The target is a putative class-II glutamine amidotransferase from Alphaproteobacteria, possibly a single domain of the full protein.

Target sequence: MCRWIAYRGERTSFEHYVTEPEHSLVTQSIRALESTAGTNGDGFGLGWYGDHPEPGLYRETRPAWSDENLRYLCRHLHSHLFFAHVRAATGTAVTRQNCHPFACGRWLFMHNGFVGSWNRLRRKVEAMIPDALYPSRLGTTDSEAVFLAMVGAGIDQDPIGATSRVIRALCQLVNEDGLREHLRFTSALSNGHDLYAFRFAANDRANSLYYREDGDQVIAVSEPYDKEPDWIEVPPDHVLVARASSRAEIVPLFVAGAIELEAERKRSQRVIGGM

The starting design is a 73-residue helical minibinder: MERLTQEMYDYFLAKGIKFLAAVEAGDEKMARSYAMRLVYSFPKEERDQVRALLEQAKTEGLGAFVDFIERKL

Structure prediction before any mutation:
Amino acid sequence: MCRWIAYRGERTSFEHYVTEPEHSLVTQSIRALESTAGTNGDGFGLGWYGDHPEPGLYRETRPAWSDENLRYLCRHLHSHLFFAHVRAATGTAVTRQNCHPFACGRWLFMHNGFVGSWNRLRRKVEAMIPDALYPSRLGTTDSEAVFLAMVGAGIDQDPIGATSRVIRALCQLVNEDGLREHLRFTSALSNGHDLYAFRFAANDRANSLYYREDGDQVIAVSEPYDKEPDWIEVPPDHVLVARASSRAEIVPLFVAGAIELEAERKRSQRVIGGM
Amino acid sequence: MERLTQEMYDYFLAKGIKFLAAVEAGDEKMARSYAMRLVYSFPKEERDQVRALLEQAKTEGLGAFVDFIERKL
Repeated sequence: MCRWIAYRGERTSFEHYVTEPEHSLVTQSIRALESTAGTNGDGFGLGWYGDHPEPGLYRETRPAWSDENLRYLCRHLHSHLFFAHVRAATGTAVTRQNCHPFACGRWLFMHNGFVGSWNRLRRKVEAMIPDALYPSRLGTTDSEAVFLAMVGAGIDQDPIGATSRVIRALCQLVNEDGLREHLRFTSALSNGHDLYAFRFAANDRANSLYYREDGDQVIAVSEPYDKEPDWIEVPPDHVLVARASSRAEIVPLFVAGAIELEAERKRSQRVIGGM
Repeated sequence: MERLTQEMYDYFLAKGIKFLAAVEAGDEKMARSYAMRLVYSFPKEERDQVRALLEQAKTEGLGAFVDFIERKL
């Protein structure tokens, strides 16, 4: 299981979240190693916005807890909006190209989850990437392919709608393959101004998503890194929307889920009359 | 809230039934999950009303909740 943090707020040093605190992202990657059969030691990445419109990226394949250069970078890098991700690879190569976050133009993206039956569906998912964007497919992960499909679906104009359309198409591919599962999509997306965090699963088993808001600061996490009572859970089938100059809000992600439920609606109408 | 599409109505109805099934099964985790999906799909000013309708549904069934979402079609 991957772990990620998305920060938006006053410019701050990355060290406060990535390297220094007892409950930092790096510390969480060590605990995952100590407490599970798997590890979060299959690479890491930073993505941030600064003086240029396109985000900066730093990605490596070694464990975050063993990379002394990460500590130097995090102490000196400051940003108003940044992503950090620690990787637990399952089924794809440990390479820099497969580390999150991914960037395309102004957009920054990271994902905790998977597209089920990836070996069987890979070509069909990649076909959702417009020809003009396909050269941006540098790695082999499902996450990168989904992100580029989202860019092609129009996240510049409608981040929520474009993402919803891609999720709907993925659900249809998984269903057509004869599998009732498996899509898990706990993801963060930003253009340097707005922050979006999505939570979805085709089989009701969505990976967690929480956020915290304090003044202008919004922090979204795949899993909380402390036990403070101010973490707010984002329910499945919803998106956290933190636009610049606005309070963060949780809104429904969907049209796609409602379409899948037509048969259940008909059964439901018959049941409610007897209760 | 905008007027409800048929697709969102179908979603609310299906999740309402799953909510009650989870309550009857004693599955508190899933019951909370379905309830949160329903509640957060409505504007903030309606969320307490939706919570109350779901609590009522535990003993009286979904009728009042269904009436609520039907009025929004």

The site lies toward the target's C-terminal end. It includes a helix bearing E264, R265 and S268, strand residues D237, H238 and I250, and loop residues such as D204, P235, P236 and F254. The binder meets this mix of charged and nonpolar groups with its first two helices.

Every structure and every change in binding described here is computed, and none is measured. Each candidate makes one or more swaps in the parent sequence, meaning the best design so far, and is compared with it. Residues numbered up to 73 belong to the binder, and higher numbers to the target.

## Candidate 1: L13Y, S41E and V66M

L13, in binder helix 1, rests against target S268 and I272. S41, in helix 2, hydrogen bonds to H238, while V66, in helix 4, has no lasting contact.

For this binder, the three swaps are predicted to hinder binding severely. No reliable pose emerges, and the parent sequence stays. Tyrosine may crowd the target helix, or glutamate may sit poorly near acidic D237, but the effects cannot be separated.

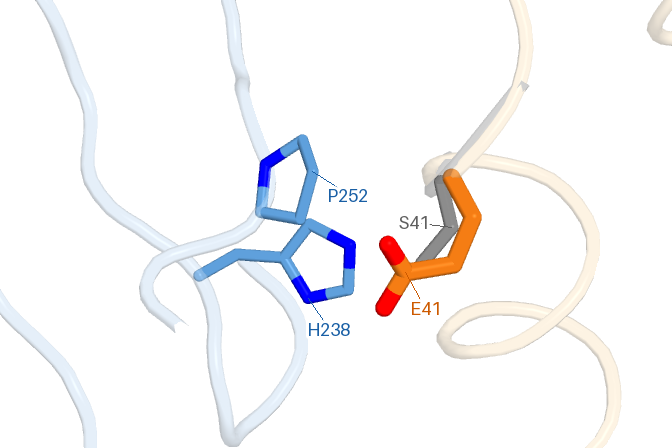
S41E laid onto the parent's pose beside target H238 and P252, with the old side chain gray, the new one orange and target residues blue. Here and below, any dashes link polar atoms that lie close in one sampled model; the discussion ignores those that don't recur across predictions.

## Candidate 2: K18L

K18, in helix 1, forms a salt bridge with target D204 and lies against E264.

In the presence of K18L, predicted binding appears diminished, so the swap is dropped. L18 makes no consistent contact, and the pose shifts. Binder M30 reaches D204 and Y40 gains a backbone hydrogen bond to H238, but K15 loses its own salt bridge with D204. These acidic surroundings probably favor a long, positive side chain over a shorter, nonpolar one.

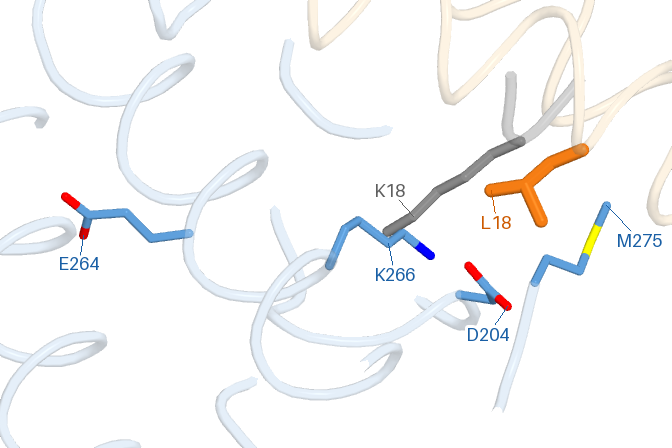
K18L with target D204, E264, K266 and M275.

## Candidate 3: E7R

E7, early in helix 1, packs against target A258. Arginine reverses its charge.

The E7R variant's predicted engagement with the target likely fades sharply. It has no dependable pose and is set aside. Charge or bulk could be responsible, though the modest contact with A258 does not explain so large an effect.

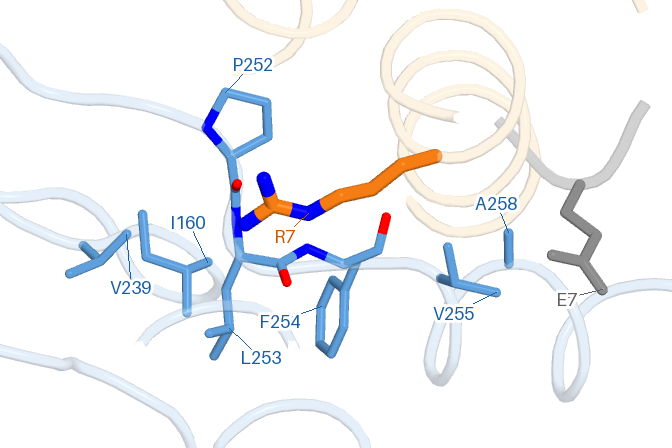
E7R laid onto the parent's pose near target F254, V255 and A258.

## Candidate 4: E7G

The same glutamate beside target A258 now becomes glycine, which has no side chain.

Set against the parent sequence, the E7G variant is predicted to bind far more weakly. Again the pose is uncertain, and E7 stays. Glycine can destabilize a helix, but since arginine also fares badly, the simpler inference is that glutamate itself contributes something, perhaps its negative charge.

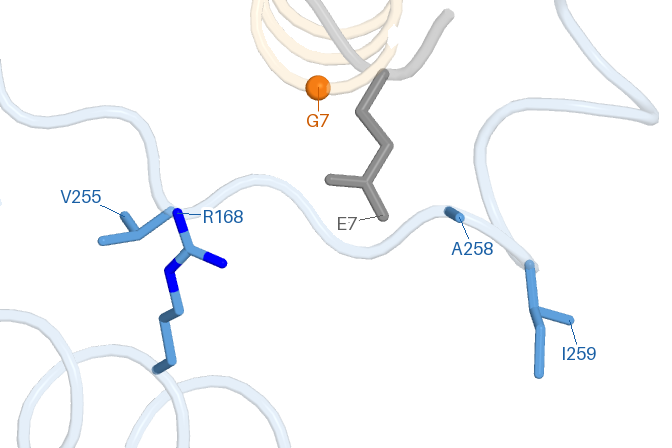
E7G with target R168, V255, A258 and I259.

## Candidate 5: Y40Q and E60P

Y40, in helix 2, nestles against target P235, H238 and I250. E60, in helix 3, makes no sustained contact.

Predicted binding after these swaps is much weaker. The complex has no trustworthy arrangement, and neither swap is kept. Glutamine lacks the broad ring that covers this patch, and proline can break a helix, so either could account for the loss.

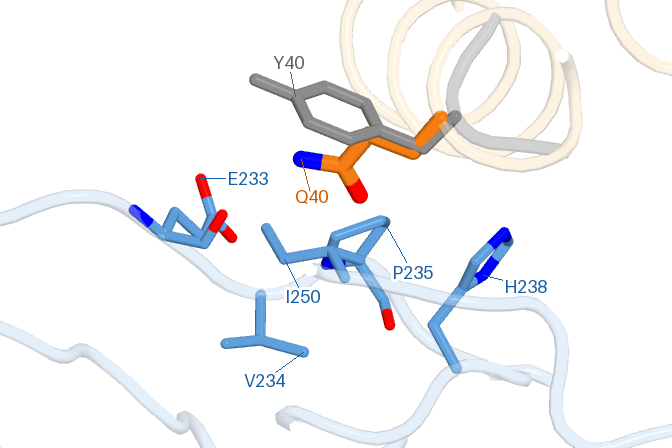
Y40Q laid onto the parent's pose among target P235, H238 and I250.

## Candidate 6: E7Y, R37Y and E60W

R37, in helix 2, forms salt bridges with target D204 and D237 and leans on P236. E7 touches A258, and E60 has no regular partner.

For this binder, the three aromatic swaps are expected to hinder binding greatly. No convincing pose is found, and the parent sequence is unchanged. Losing E7 may be enough, given the earlier swaps there, so this says little about positions 37 and 60.

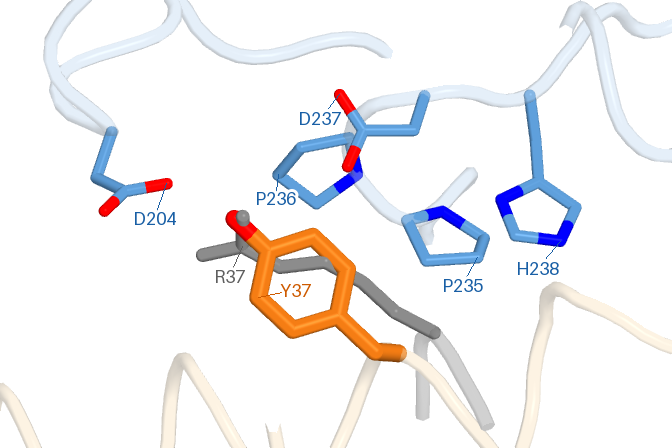
R37Y laid onto the parent's pose near target D204, P236 and D237.

## Candidate 7: Y9E and G61D

Y9, in helix 1, has no stable target contact, and G61, in a loop, only grazes target M275.

With Y9E and G61D present, modelled binding appears greatly diminished. The binder cannot be placed with confidence, and both swaps are discarded. Interface contacts offer no explanation. Y9 may support the binder's fold, or the loop may need glycine's flexibility.

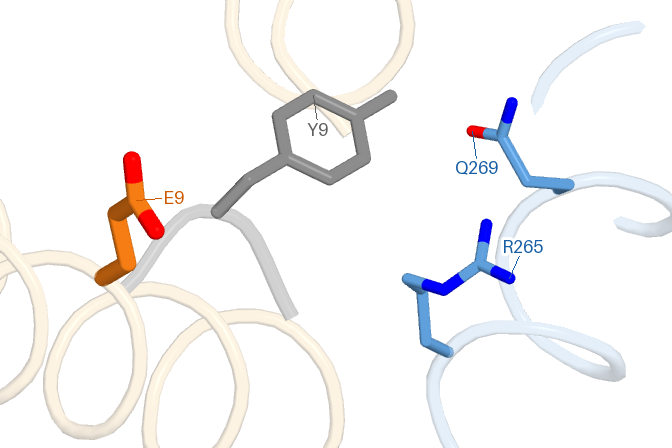
Y9E laid onto the parent's pose near target R265 and Q269.

## Candidate 8: A14L

A14, in helix 1, sets its methyl group against target E264.

The A14L variant's predicted engagement likely intensifies, and it becomes the parent sequence. L14 still packs against E264. Elsewhere, binder Y34 settles onto D204, and R37 adds a hydrogen bond to that residue's backbone. Leucine probably fills the space along the target helix better, since even a glutamate offers a nonpolar stem to pack against.

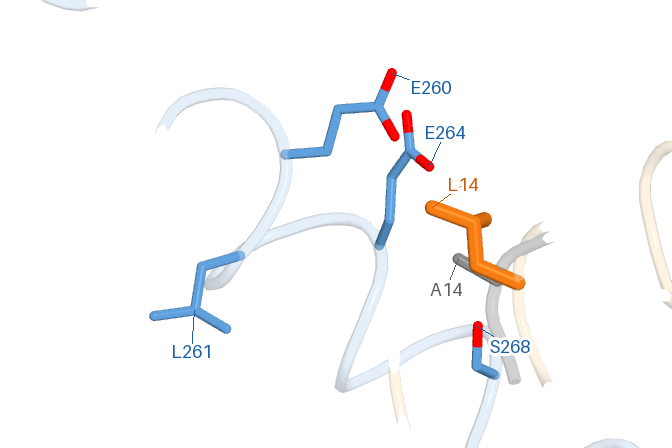
A14L with target E260, L261, E264 and S268.

## Candidate 9: L14I and R37E

L14 lies against target E264. R37 pairs with D204 and D237, hydrogen bonds to the D204 backbone and touches P236.

Compared with the parent sequence, this variant is predicted to bind more weakly and is not kept. It adopts a different pose, with I14 against target C171, F200 and F254, and E37 without a lasting partner. Repulsion between glutamate and the target's aspartates is plausible, but isoleucine's branching close to the backbone may also matter.

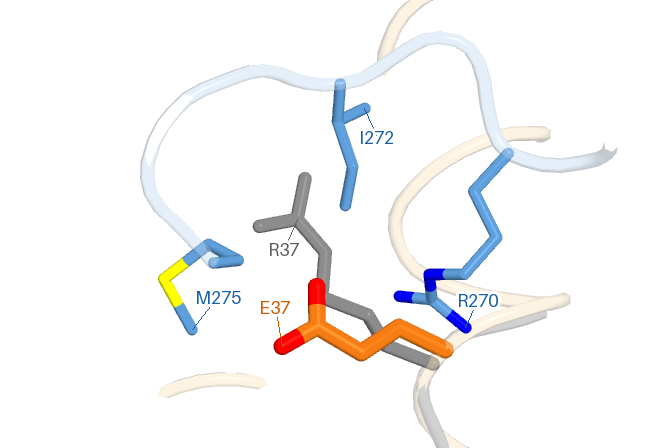
R37E with the parent binder laid onto the variant's pose, showing target R270, I272 and M275.

## Candidate 10: I17R, M36R and R37Q

I17, in helix 1, touches target S268. In helix 2, M36 lies against E233 and P235, next to R37 and its links to D204, P236 and D237.

Computed binding after these swaps is far weaker, with no credible pose, so the parent sequence stands. Burying charged arginines where nonpolar side chains packed may be costly, although no single swap can be blamed.

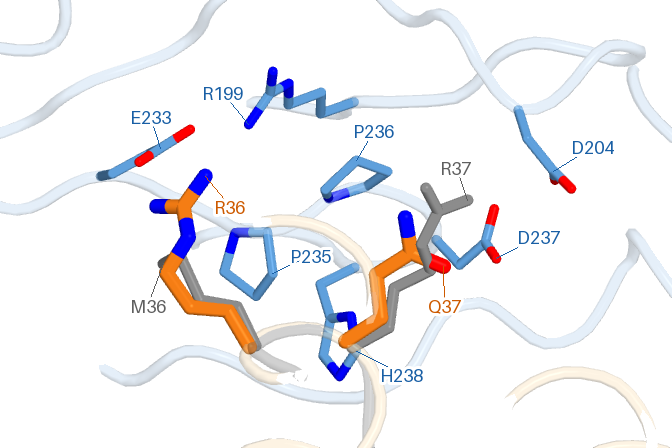
R37Q and M36R laid onto the parent's pose near target D204, E233, P235 and D237.

## Candidate 11: R37K and V66I

Lysine preserves the charge that R37 presents to target D204 and D237. V66, in helix 4, just brushes I272.

For this binder, the pair is predicted to hinder binding, and it is dropped. K37 keeps the salt bridges and the P236 contact but lacks the hydrogen bond to the D204 backbone, while I66 has no persistent contact. Binder E7 gains a salt bridge with R168, and F12 and S41 reach F254. However, Y40 leaves I250 and S41 loses its bond to H238. Keeping the charge at position 37 appears insufficient to preserve the fit in this pairing.

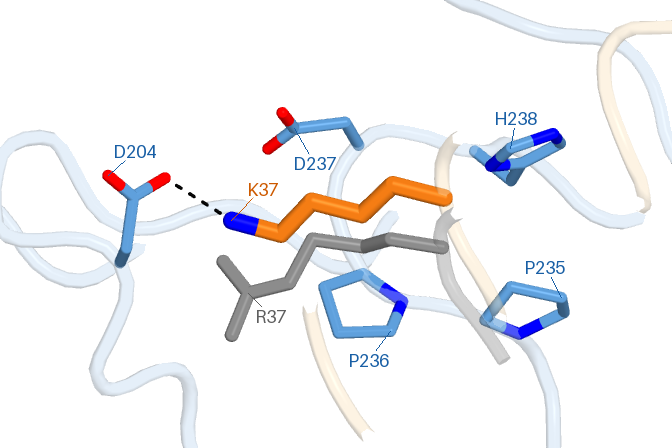
R37K with target D204, P236 and D237.

## Candidate 12: M8Q and F12L

Both positions are in helix 1. M8 packs against target F254, whereas F12 makes no regular contact.

In the presence of M8Q and F12L, predicted binding appears enhanced, and this becomes the parent sequence. Q8 and L12 both touch F254. Binder E7 pairs with R168, Y11 reaches V255 and K18 meets E260, although S41 loses its hydrogen bond to H238. Together the swaps may seat helix 1 more snugly around F254, but neither is tested alone.

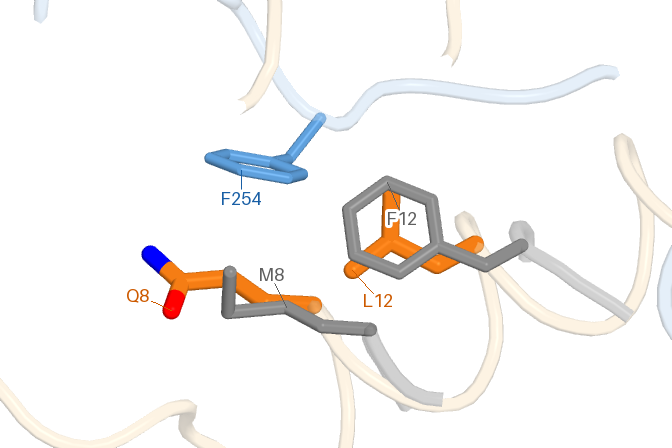
M8Q and F12L beside target F254.

## Candidate 13: Y11L

Y11, in helix 1, hydrogen bonds to target D237 and packs against D237, F254 and V255.

The Y11L variant's predicted engagement likely fades drastically, so tyrosine stays. L11 finds nonpolar partners in F254, V255, A256 and L261, but cannot make the hydrogen bond. Binder K15 and K18 also lose their salt bridges with D204, and L14 loses contact with L261. Tyrosine's reach and hydroxyl probably hold the helix in a position that serves these neighbors.

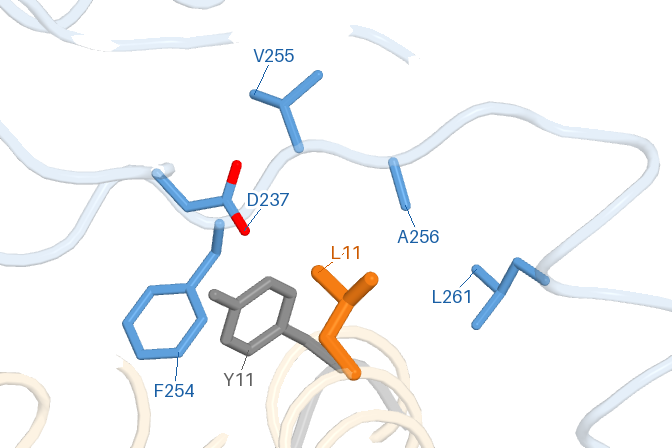
Y11L with target D237, F254, V255, A256 and L261.

## Candidate 14: I17L, R37M and Q49E

I17 touches target S268. R37 packs against D204 and P236 and forms salt bridges with D204 and D237. Q49, in helix 3, has no enduring contact.

Against the parent sequence, this variant is predicted to bind more tightly, and all three swaps are kept. L17 still touches S268, and E49 has no steady target partner. M37 retains the P236 contact without the salt bridges. Binder M30 gains contact with R205, while S41 loses contact with P252.

A positive charge at position 37 therefore seems dispensable here, perhaps because methionine suits the proline surface and K15 also serves the aspartates. The gain cannot be assigned to any one swap.

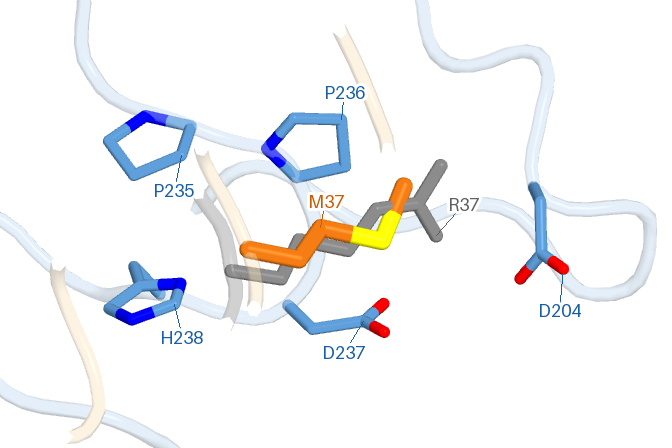
R37M with target D204, P235, P236 and D237.

## What this target wants

Candidate 14 is the best design overall, carrying M8Q, F12L, A14L, I17L, R37M and Q49E. Its modelled interface is confident, and it is predicted to bind far better than the starting design.

Final sequence: MERLTQEQYDYLLLKGLKFLAAVEAGDEKMARSYAMMLVYSFPKEERDEVRALLEQAKTEGLGAFVDFIERKL

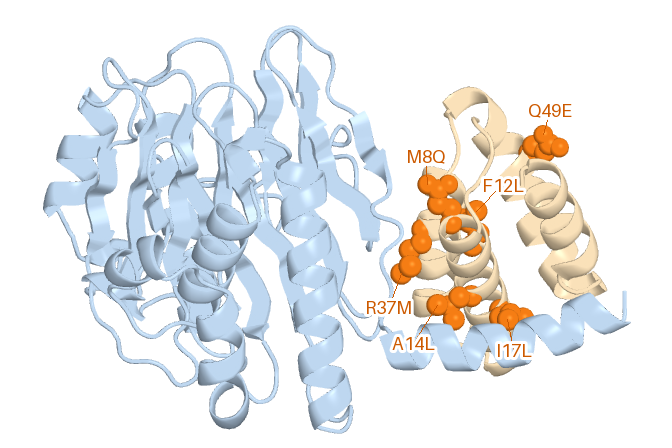
The final complex, with the target pale blue, the binder pale orange and side chains that differ from the start as orange spheres.

On binder helix 1, the predictions favor glutamate at 7, tyrosine at 11 to bond with target D237, leucine at 14 against L261 and E264, and lysine at 18 for D204 and E260. Single swaps support each of these. Q8 and L12 are favored as a pair around F254. The final model also places D10 against R265, K15 against D204 and D237, and L13 and L17 against S268.

On helix 2, the modelled interface uses nonpolar or aromatic side chains, with M36 and M37 over target P235 and P236, and Y40 against P235, H238 and I250. Around them, binder Y34 hydrogen bonds to D204, R32 pairs with E233, and loop residue D27 pairs with R205. These roles are less certain, since none is tested alone.

The predictions argue against replacing E7, or trading the polar ends of Y11 and K18 for leucine. More tentatively, they discourage glutamate at 37, arginine at packing positions 17 and 36, and swaps that may disturb the binder's fold.